# Nanobody recognition of a sugar N-acetyltransferase

The target is UDP-4-amino-4,6-dideoxy-N-acetyl-beta-L-altrosamine N-acetyltransferase from an unclassified *Janthinobacterium*.

Target sequence: MPSFADYSLRRIKASDRDLLRTWRNKDNIRENMYTDHIIGELEHNKWFEKALLDTVNHYFVFEYQERPVGFVSFTKVNVLDRRSDWAFYLGETDVPKGSGSAMEYFALVQAFEVLNFRKLCCEVFSFNQLVVNLHKKFGFQQEGLFKQHMKKSESFQDVVALALFDTEWVASKNTLFNRCFR

Starting nanobody, numbered sequentially along the chain: QVQLVESGGGLVQAGGSLRLSCAASERIFSRGTAGWFRQAPGKEREFVAAISGYPPETDYADSVKGRFTISRDNNKNTISLQMNSLKPEDTAVYYCAAANFYVPFGSESVYYHWGQGTQVTVSS

Folding the sequences together gives this model.
């Protein structure tokens, strides 16, 4: 199990621009996202400049020993309801075993303990069982199934809606810490 | 495990100065937010000052603004707190802490790494 102190979660910065585009265009990342086309430089730069200045949505880079290895976002933020959607991916493969779980732990601390969200939501393709199972291990519960919701690879795919509440995070965070870190 | 060790505490007369230092056994202060907290007898621990790596920002409790300065030396893996114009109300155990997160104004819960504290006593 990796050490908690080896990881960090920081806000995106200008020097991340090209790396984030590179990660997002990798086959294994694109196939699990709603947007599947190769993202061109102009399209990405427009999004990135808005993301750097965004005061409502939040965008982070996950690091291992100060090396960027993943991306975490909180979007569709509703300030009054303290609710947000989130998404994540590892952009690098040369990381310690368990880095995906480590990233989710850091994201949940950020969401519930720093950003003070009440409810955290995500949508995952049903075929992405690795991620669905990972979220369920962290206490996410299914709230819905959108049948044949989006076309991917010549067929329409189901999407699972999952959510986690701050109270559930508080109850489980110590147990989850011991499962994720040595 | 990361160990944080504070030094530089002691007894000082009101109006005097002290410089606290905190050394880490492993690289940590460049991985997010680092800070100082203090606890006076019979009171809850309170935030004093913080410094973040990116963006490079500092923050202070209102009670110490203008008198205390936090600094970081990433090469030496240390943070410091320069405390000037000390008051008896500044008497407390001072703790060094680090978070592996960006924390623009931190609750204690996200500071994972803590020192054992150093006593500062300000006599009137």
């Amino acid at each position: 199990m990796p050490s908690f102190a080896d990881y960090s979660l920081r806000r995106i910065k200008a020097s991340d621009r090209d790396l984030l585009r590179t990660w997002r265009n990798k086959d294994n990342i694109r196939e699990n996202m709603y947007t599947d086309h190769i993202i061109g430089e102009l399209e990405h730069n427009k999004w990135f400049e808005k993301a750097l200045l965004d005061t409502v949505n939040h965008y982070f880079v996950f690091e291992y020993q100060e090396r960027p290895v993943g991306f975490v976002s909180f979007t569709k933020v509703n300030v009054l309801d303290r609710r947000s959607d989130w998404a994540f991916y590892l952009g690098e493969t040369d990381v310690p075993k368990g880095s995906g779980s480590a990233m989710e732990y850091f994201a949940l601390v950020q969401a519930f303990e720093v950003l003070n969200f009440r409810k955290l939501c995500c949508e995952v393709f049903s075929f992405n069982q690795l991620v669905v199972n990972l979220h369920k291990k962290f206490g996410f519960q299914q709230e819905g199934l959108f049948k044949q919701h989006m076309k991917k690879s010549e067929s329409f795919q189901d999407v699972v809606a999952l959510a986690l509440f701050d109270t559930e995070w508080v109850a489980s965070k110590n147990t989850l810490f011991n499962r994720c870190f040595r | 495990q990361v160990q944080l060790v504070e030094s530089g505490g002691g007894l000082v007369q009101a109006g005097g100065s002290l410089r606290l230092s905190c050394a880490a056994s492993e690289r940590i202060f460049s991985r997010g937010t680092a800070g100082w907290f203090r606890q006076a007898p019979g009171k809850e621990r309170e935030f004093v000052a913080a410094i973040s790596g990116y963006p490079p920002e500092t923050d202070y409790a209102d009670s110490v603004k203008g008198r205390f300065t936090i600094s970081r030396d990433n090469n030496k893996n240390t943070i410091s707190l320069q405390m000037n114009s000390l008051k008896p109300e500044d008497t407390a155990v001072y703790y060094c802490a680090a978070a592996n997160f960006y924390v623009p104004f931190g609750s204690e819960s996200v500071y994972y790494h803590w020192g054992q504290g150093t006593q500062v006593t300000v006599s009137s």

All structures and effects described here come from computation, not from experiment.

## Variant 1: I28V+V110L

In the starting design, the first baseline, CDR1 residue I28 rests against target A5, and CDR3 residue V110 against target E113 and V114. One side chain is shortened and the other lengthened.

The variant is predicted to bind far worse and is dropped. No reliable binding pose emerges, so the contacts cannot show which mutation is responsible.

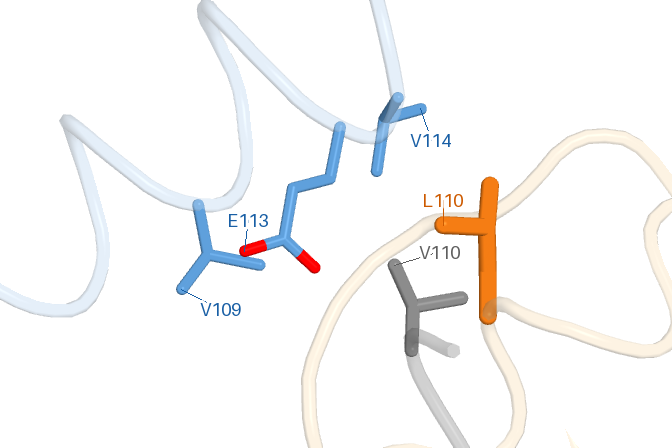
V110L beside target V109, E113 and V114, with the old side chain gray, the new one orange and target residues blue. Each close-up shows one of several predicted models, with close polar atoms joined by dashes; only those that persist from model to model count as bonds in the text.

## Variant 2: G53R+V103I

Neither G53 in CDR2 nor V103 in CDR3 makes a steady contact with the target.

Predicted affinity is essentially unchanged, and the baseline stays. R53 forms a salt bridge with target E63 but lies near the positive target residues R10 and K13, so attraction and repulsion may cancel. I103 only grazes target V114.

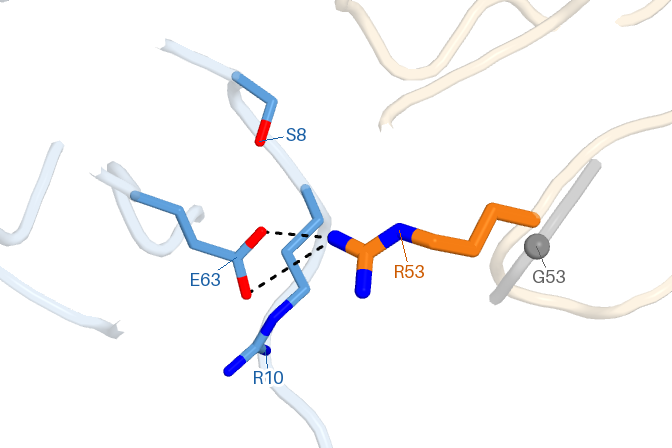
G53R with target S8, R10 and E63.

## Variant 3: Y54F+V110L

Y54 in CDR2 lies against target K13 and here loses its hydroxyl. Binder V110, next to target E113 and V114, again becomes leucine.

The pair is expected to reduce affinity and is not kept. F54 has no steady contact, L110 keeps the valine's partners, and binder Y112 loses touch with target F177. These small losses do not single out a cause.

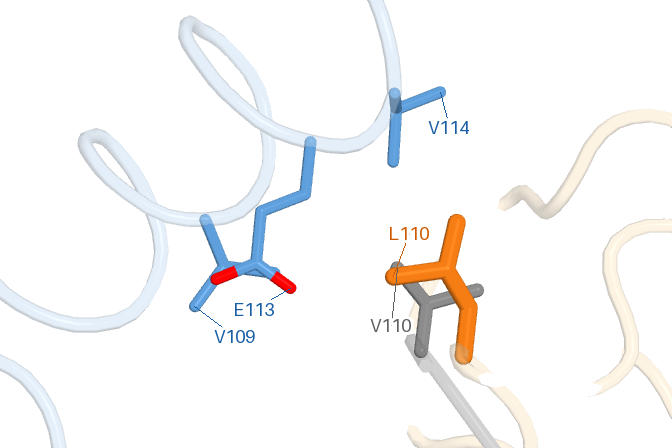
V110L with target V109, E113 and V114.

## Variant 4: F101D+S109N

F101 in CDR3 sits against the hydrophobic target residues F4, F106 and V109. Binder S109, in the same loop, just brushes target E113.

Predicted affinity decreases sharply, and the variant is discarded. The model cannot place it on the target with confidence. Burying a charged aspartate among nonpolar side chains is a plausible cause, although S109N may contribute.

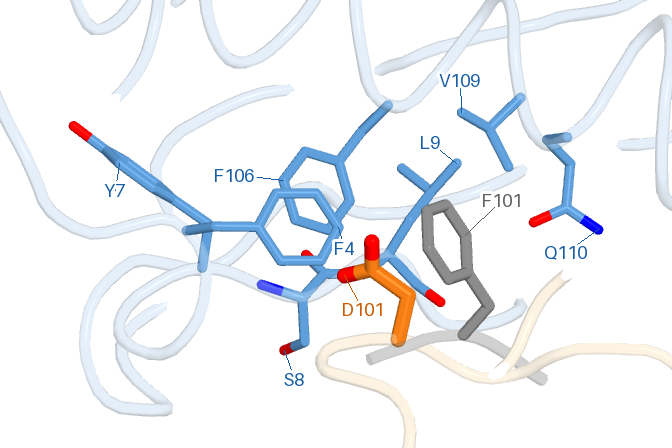
F101D, overlaid on the baseline pose, with target F4, L9, F106 and V109.

## Variant 5: R31K+S109L

R31 in CDR1 forms salt bridges with target D6 and E66 and a hydrogen bond to the backbone of target A5. Binder S109 has only its marginal contact with target E113.

These mutations are predicted to destabilize the complex, so the baseline stands. K31 keeps the hydrogen bond and lies against target S8 and E66, but both salt bridges disappear. L109 remains peripheral. Arginine's broad guanidinium group probably spans the two acids in a way that lysine's single amine cannot.

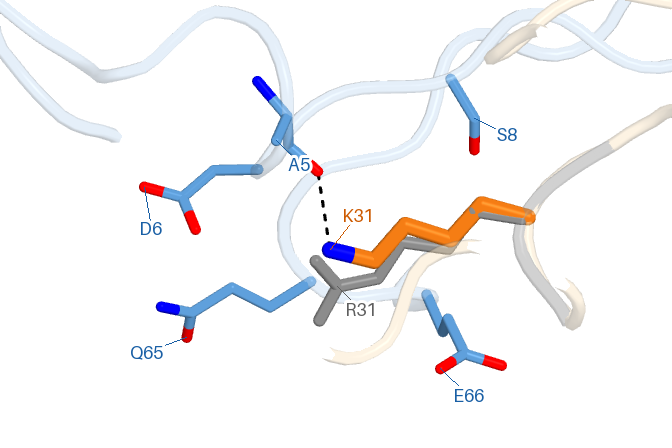
R31K with target A5, D6, S8 and E66.

## Variant 6: Y54E

Binder Y54, which leans on target K13, is replaced by an acid.

The variant is predicted to bind about as well as the baseline and is not adopted. E54 scarcely reaches K13 and forms no salt bridge. The tyrosine's contact thus seems dispensable, and an opposite charge nearby brings no automatic gain.

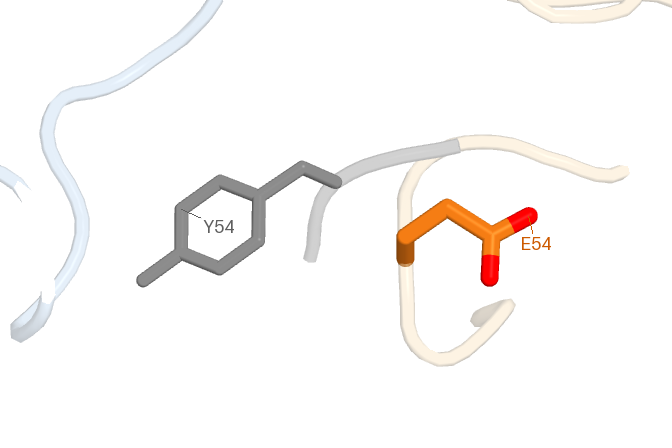
Y54E, with the old binder overlaid on the new pose and no target residue near enough to draw.

## Variant 7: G53R+F101L+Y112F

Binder G53 has no steady partner, and binder F101 contacts target F4, F106 and V109. Y112 in CDR3 meets the target's aromatic F4 and F177.

Predicted affinity increases, and this variant becomes the baseline. R53 again pairs with target E63, L101 contacts target V109 and Q110, and F112 contacts target F4 and V109. G53R brought no net gain in variant 2, which hints at a better fit of CDR3 against the nonpolar surface, but no mutation is isolated here.

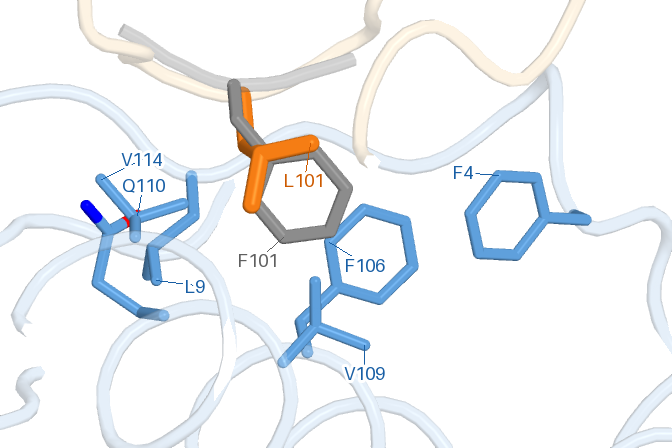
F101L with target F4, F106, V109 and Q110.

## Variant 8: R31N+L101Q+F112L

In the baseline, binder R31 bridges target D6 and E66, while binder L101 and F112 together cover target F4, V109 and Q110.

The combination is expected to reduce affinity greatly and is rejected. No dependable pose is found. It removes a charge, puts a polar amide on a hydrophobic surface and gives up an aromatic ring, and any of these could be costly.

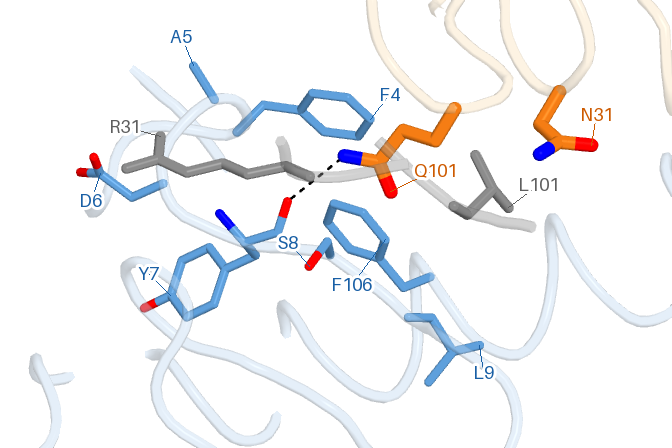
L101Q and R31N with target F4, A5, D6, L9 and F106.

## Variant 9: N100Q+V110L

N100 in CDR3 hydrogen-bonds to the backbone of target F4 and Y7, pairs its own backbone with target L9, and touches target F4 and F106. Binder V110 lies against target E113 and V114.

This variant is predicted to bind better and replaces the baseline. Q100 preserves the asparagine's bonds and also touches target S8, while L110 keeps the same partners. Binder L101 gains contacts with target L9 and F106, and binder H113 with target F4, although binder Y102 loses its backbone hydrogen bonds to target L9 and Q110.

The longer amide may let the loop settle more snugly. V110L also appeared in two variants with lower predicted affinity, which points toward N100Q without proving its role.

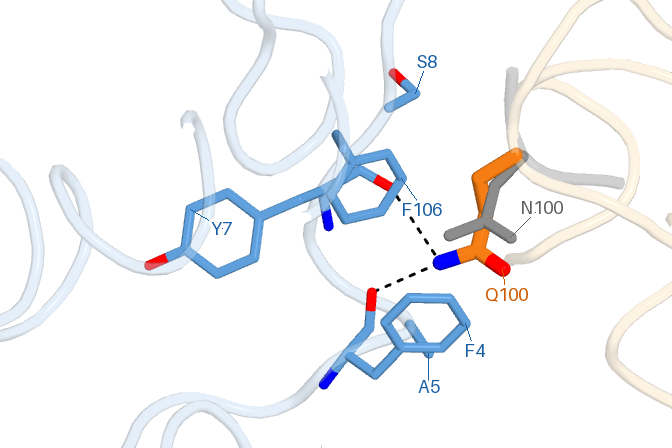
N100Q with target F4, Y7, S8 and F106.

## Variant 10: A99V

A99 in CDR3 has no steady target contact and is exchanged for a larger, branched residue.

The mutation is predicted to stabilize the complex and is carried into the baseline. V99 makes no steady contact either, but binder F112 now reaches target F177. The effect is probably indirect, with valine supporting the loop in a shape that suits the target.

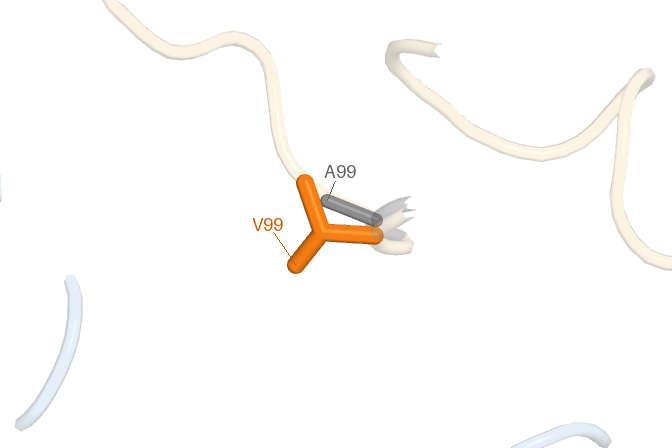
A99V, with no target residue near enough to draw.

## Variant 11: R31S+L101G

Binder R31 engages target A5, D6 and E66. Binder L101 now nestles among target L9, F106, V109 and Q110.

A steep decrease in predicted affinity follows, and the baseline is retained. The pose is too uncertain to read. Serine cannot form the salt bridges and glycine has no side chain to fill the hydrophobic site, so two anchors are probably lost together.

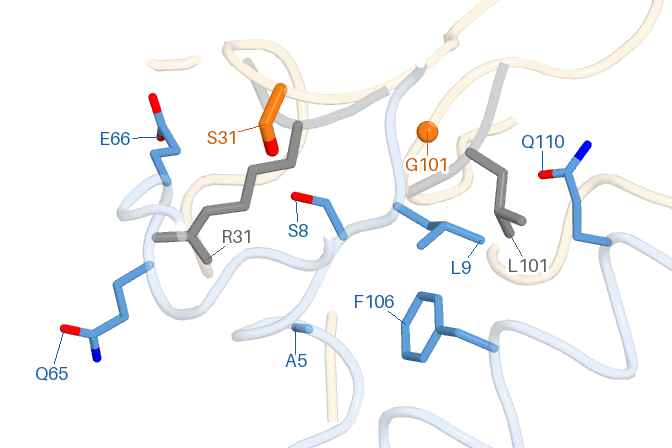
R31S and L101G, overlaid on the baseline pose, with target A5, L9, E66, F106 and Q110.

## Variant 12: F112Y

Binder F112, against target F4 and F177, returns to the original tyrosine.

No appreciable effect on affinity is expected, and F112 stays. Y112 touches the same two rings, suggesting that the hydroxyl matters little in this setting.

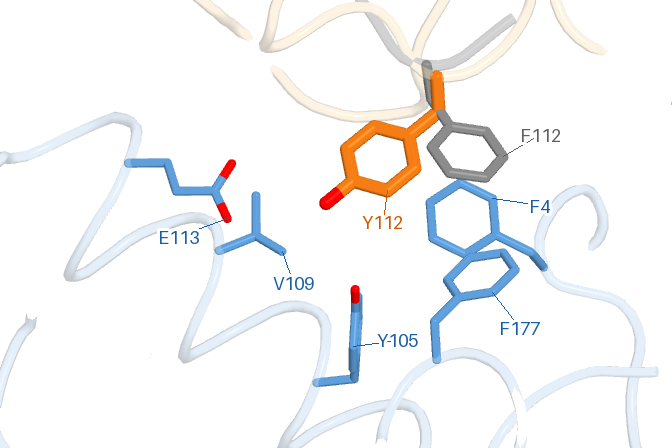
F112Y with target F4, Y105, V109 and F177.

## Variant 13: Q100L+L110V+F112Y

Binder Q100 hydrogen-bonds to the backbone of target F4, Y7 and L9. Binder L110 contacts target E113 and V114, and binder F112 contacts target F4 and F177.

The variant is predicted to bind much worse and is set aside. L100 keeps the backbone pairing with L9 but loses the bonds to F4 and Y7 and the contact with target F106. V110 and Y112 keep their partners, and Y112 adds a hydrogen bond to target Y105. Despite some new contacts elsewhere, CDR1 loses three links: binder I28 to target A5, binder S30 to target E66, and the salt bridge from binder R31 to target D6.

Since F112Y alone was neutral and V110 served in earlier baselines, the missing amide at position 100 is the likeliest cause.

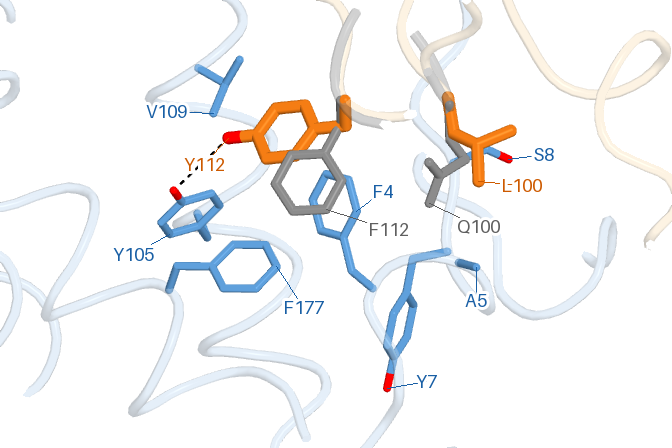
Q100L and F112Y with target F4, Y7, Y105 and F177.

## Variant 14: R53K

Binder R53 pairs with target E63, close to the like charges of target R10 and K13.

Predicted affinity holds about level, and R53 remains. K53 pairs with target E66 instead and avoids the positive neighbors. Trading one salt bridge for another apparently makes little difference.

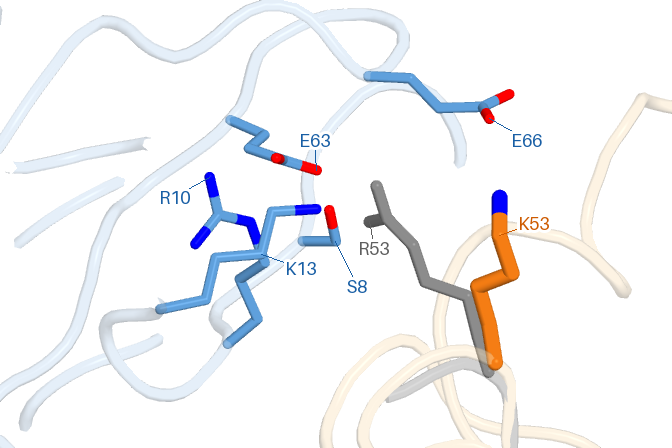
R53K with target R10, K13, E63 and E66.

## Variant 15: S30T

S30 in CDR1 hydrogen-bonds to target E66.

The mutation is predicted to leave stability much as it was, and the baseline is kept. T30 makes the same bond, and its extra methyl group seems to add nothing.

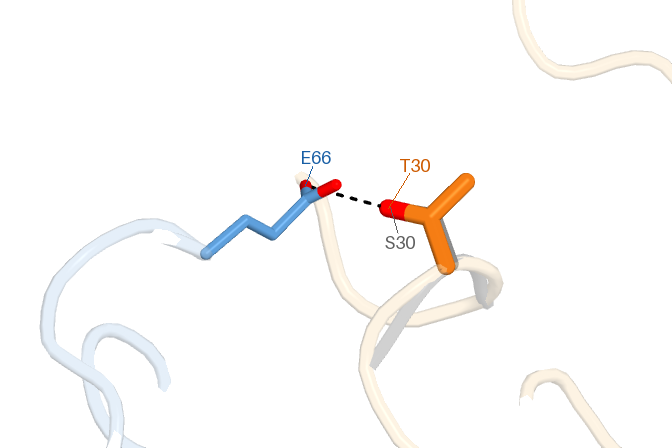
S30T with target E66.

## What the target wants from a binder

The best design is variant 10, carrying G53R+A99V+N100Q+L101+V110L+Y112F, where L101 comes from F101L. It has a confidently modelled interface and is predicted to bind far better than the starting nanobody.

Final sequence: QVQLVESGGGLVQAGGSLRLSCAASERIFSRGTAGWFRQAPGKEREFVAAISRYPPETDYADSVKGRFTISRDNNKNTISLQMNSLKPEDTAVYYCAAVQLYVPFGSESLYFHWGQGTQVTVSS

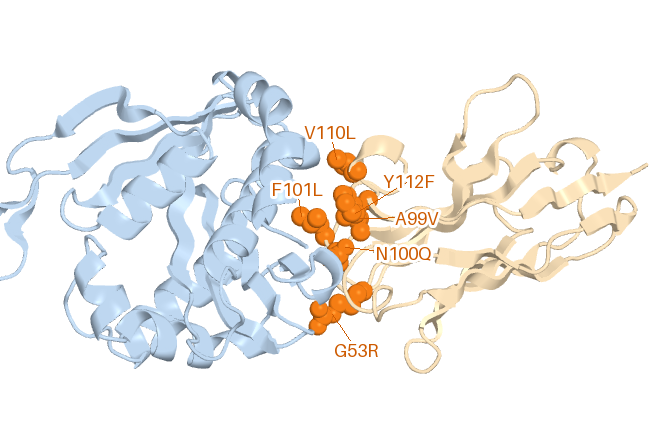
The final complex, with the target pale blue, the binder pale orange and side chains that differ from the start as orange spheres.

The predictions favor a binder that combines polar anchors with a hydrophobic CDR3 face. Binder position 100 appears to need an amide for the backbone of target F4 and Y7, and position 31 an arginine for target D6 and E66. Position 101 suits a substantial nonpolar residue against target L9, F106 and V109, and position 112 either phenylalanine or tyrosine against target F4 and F177. The best design has leucine at 110, beside target V114, and benefits from valine at 99, probably through loop support.

There is more freedom at binder position 30, which accepts serine or threonine, at 53, which accepts arginine or lysine, and at 54, which tolerates glutamate. The predictions argue against replacing R31, putting leucine at 100, or placing a charged or polar residue or glycine at 101, although each of these was tried only alongside other mutations.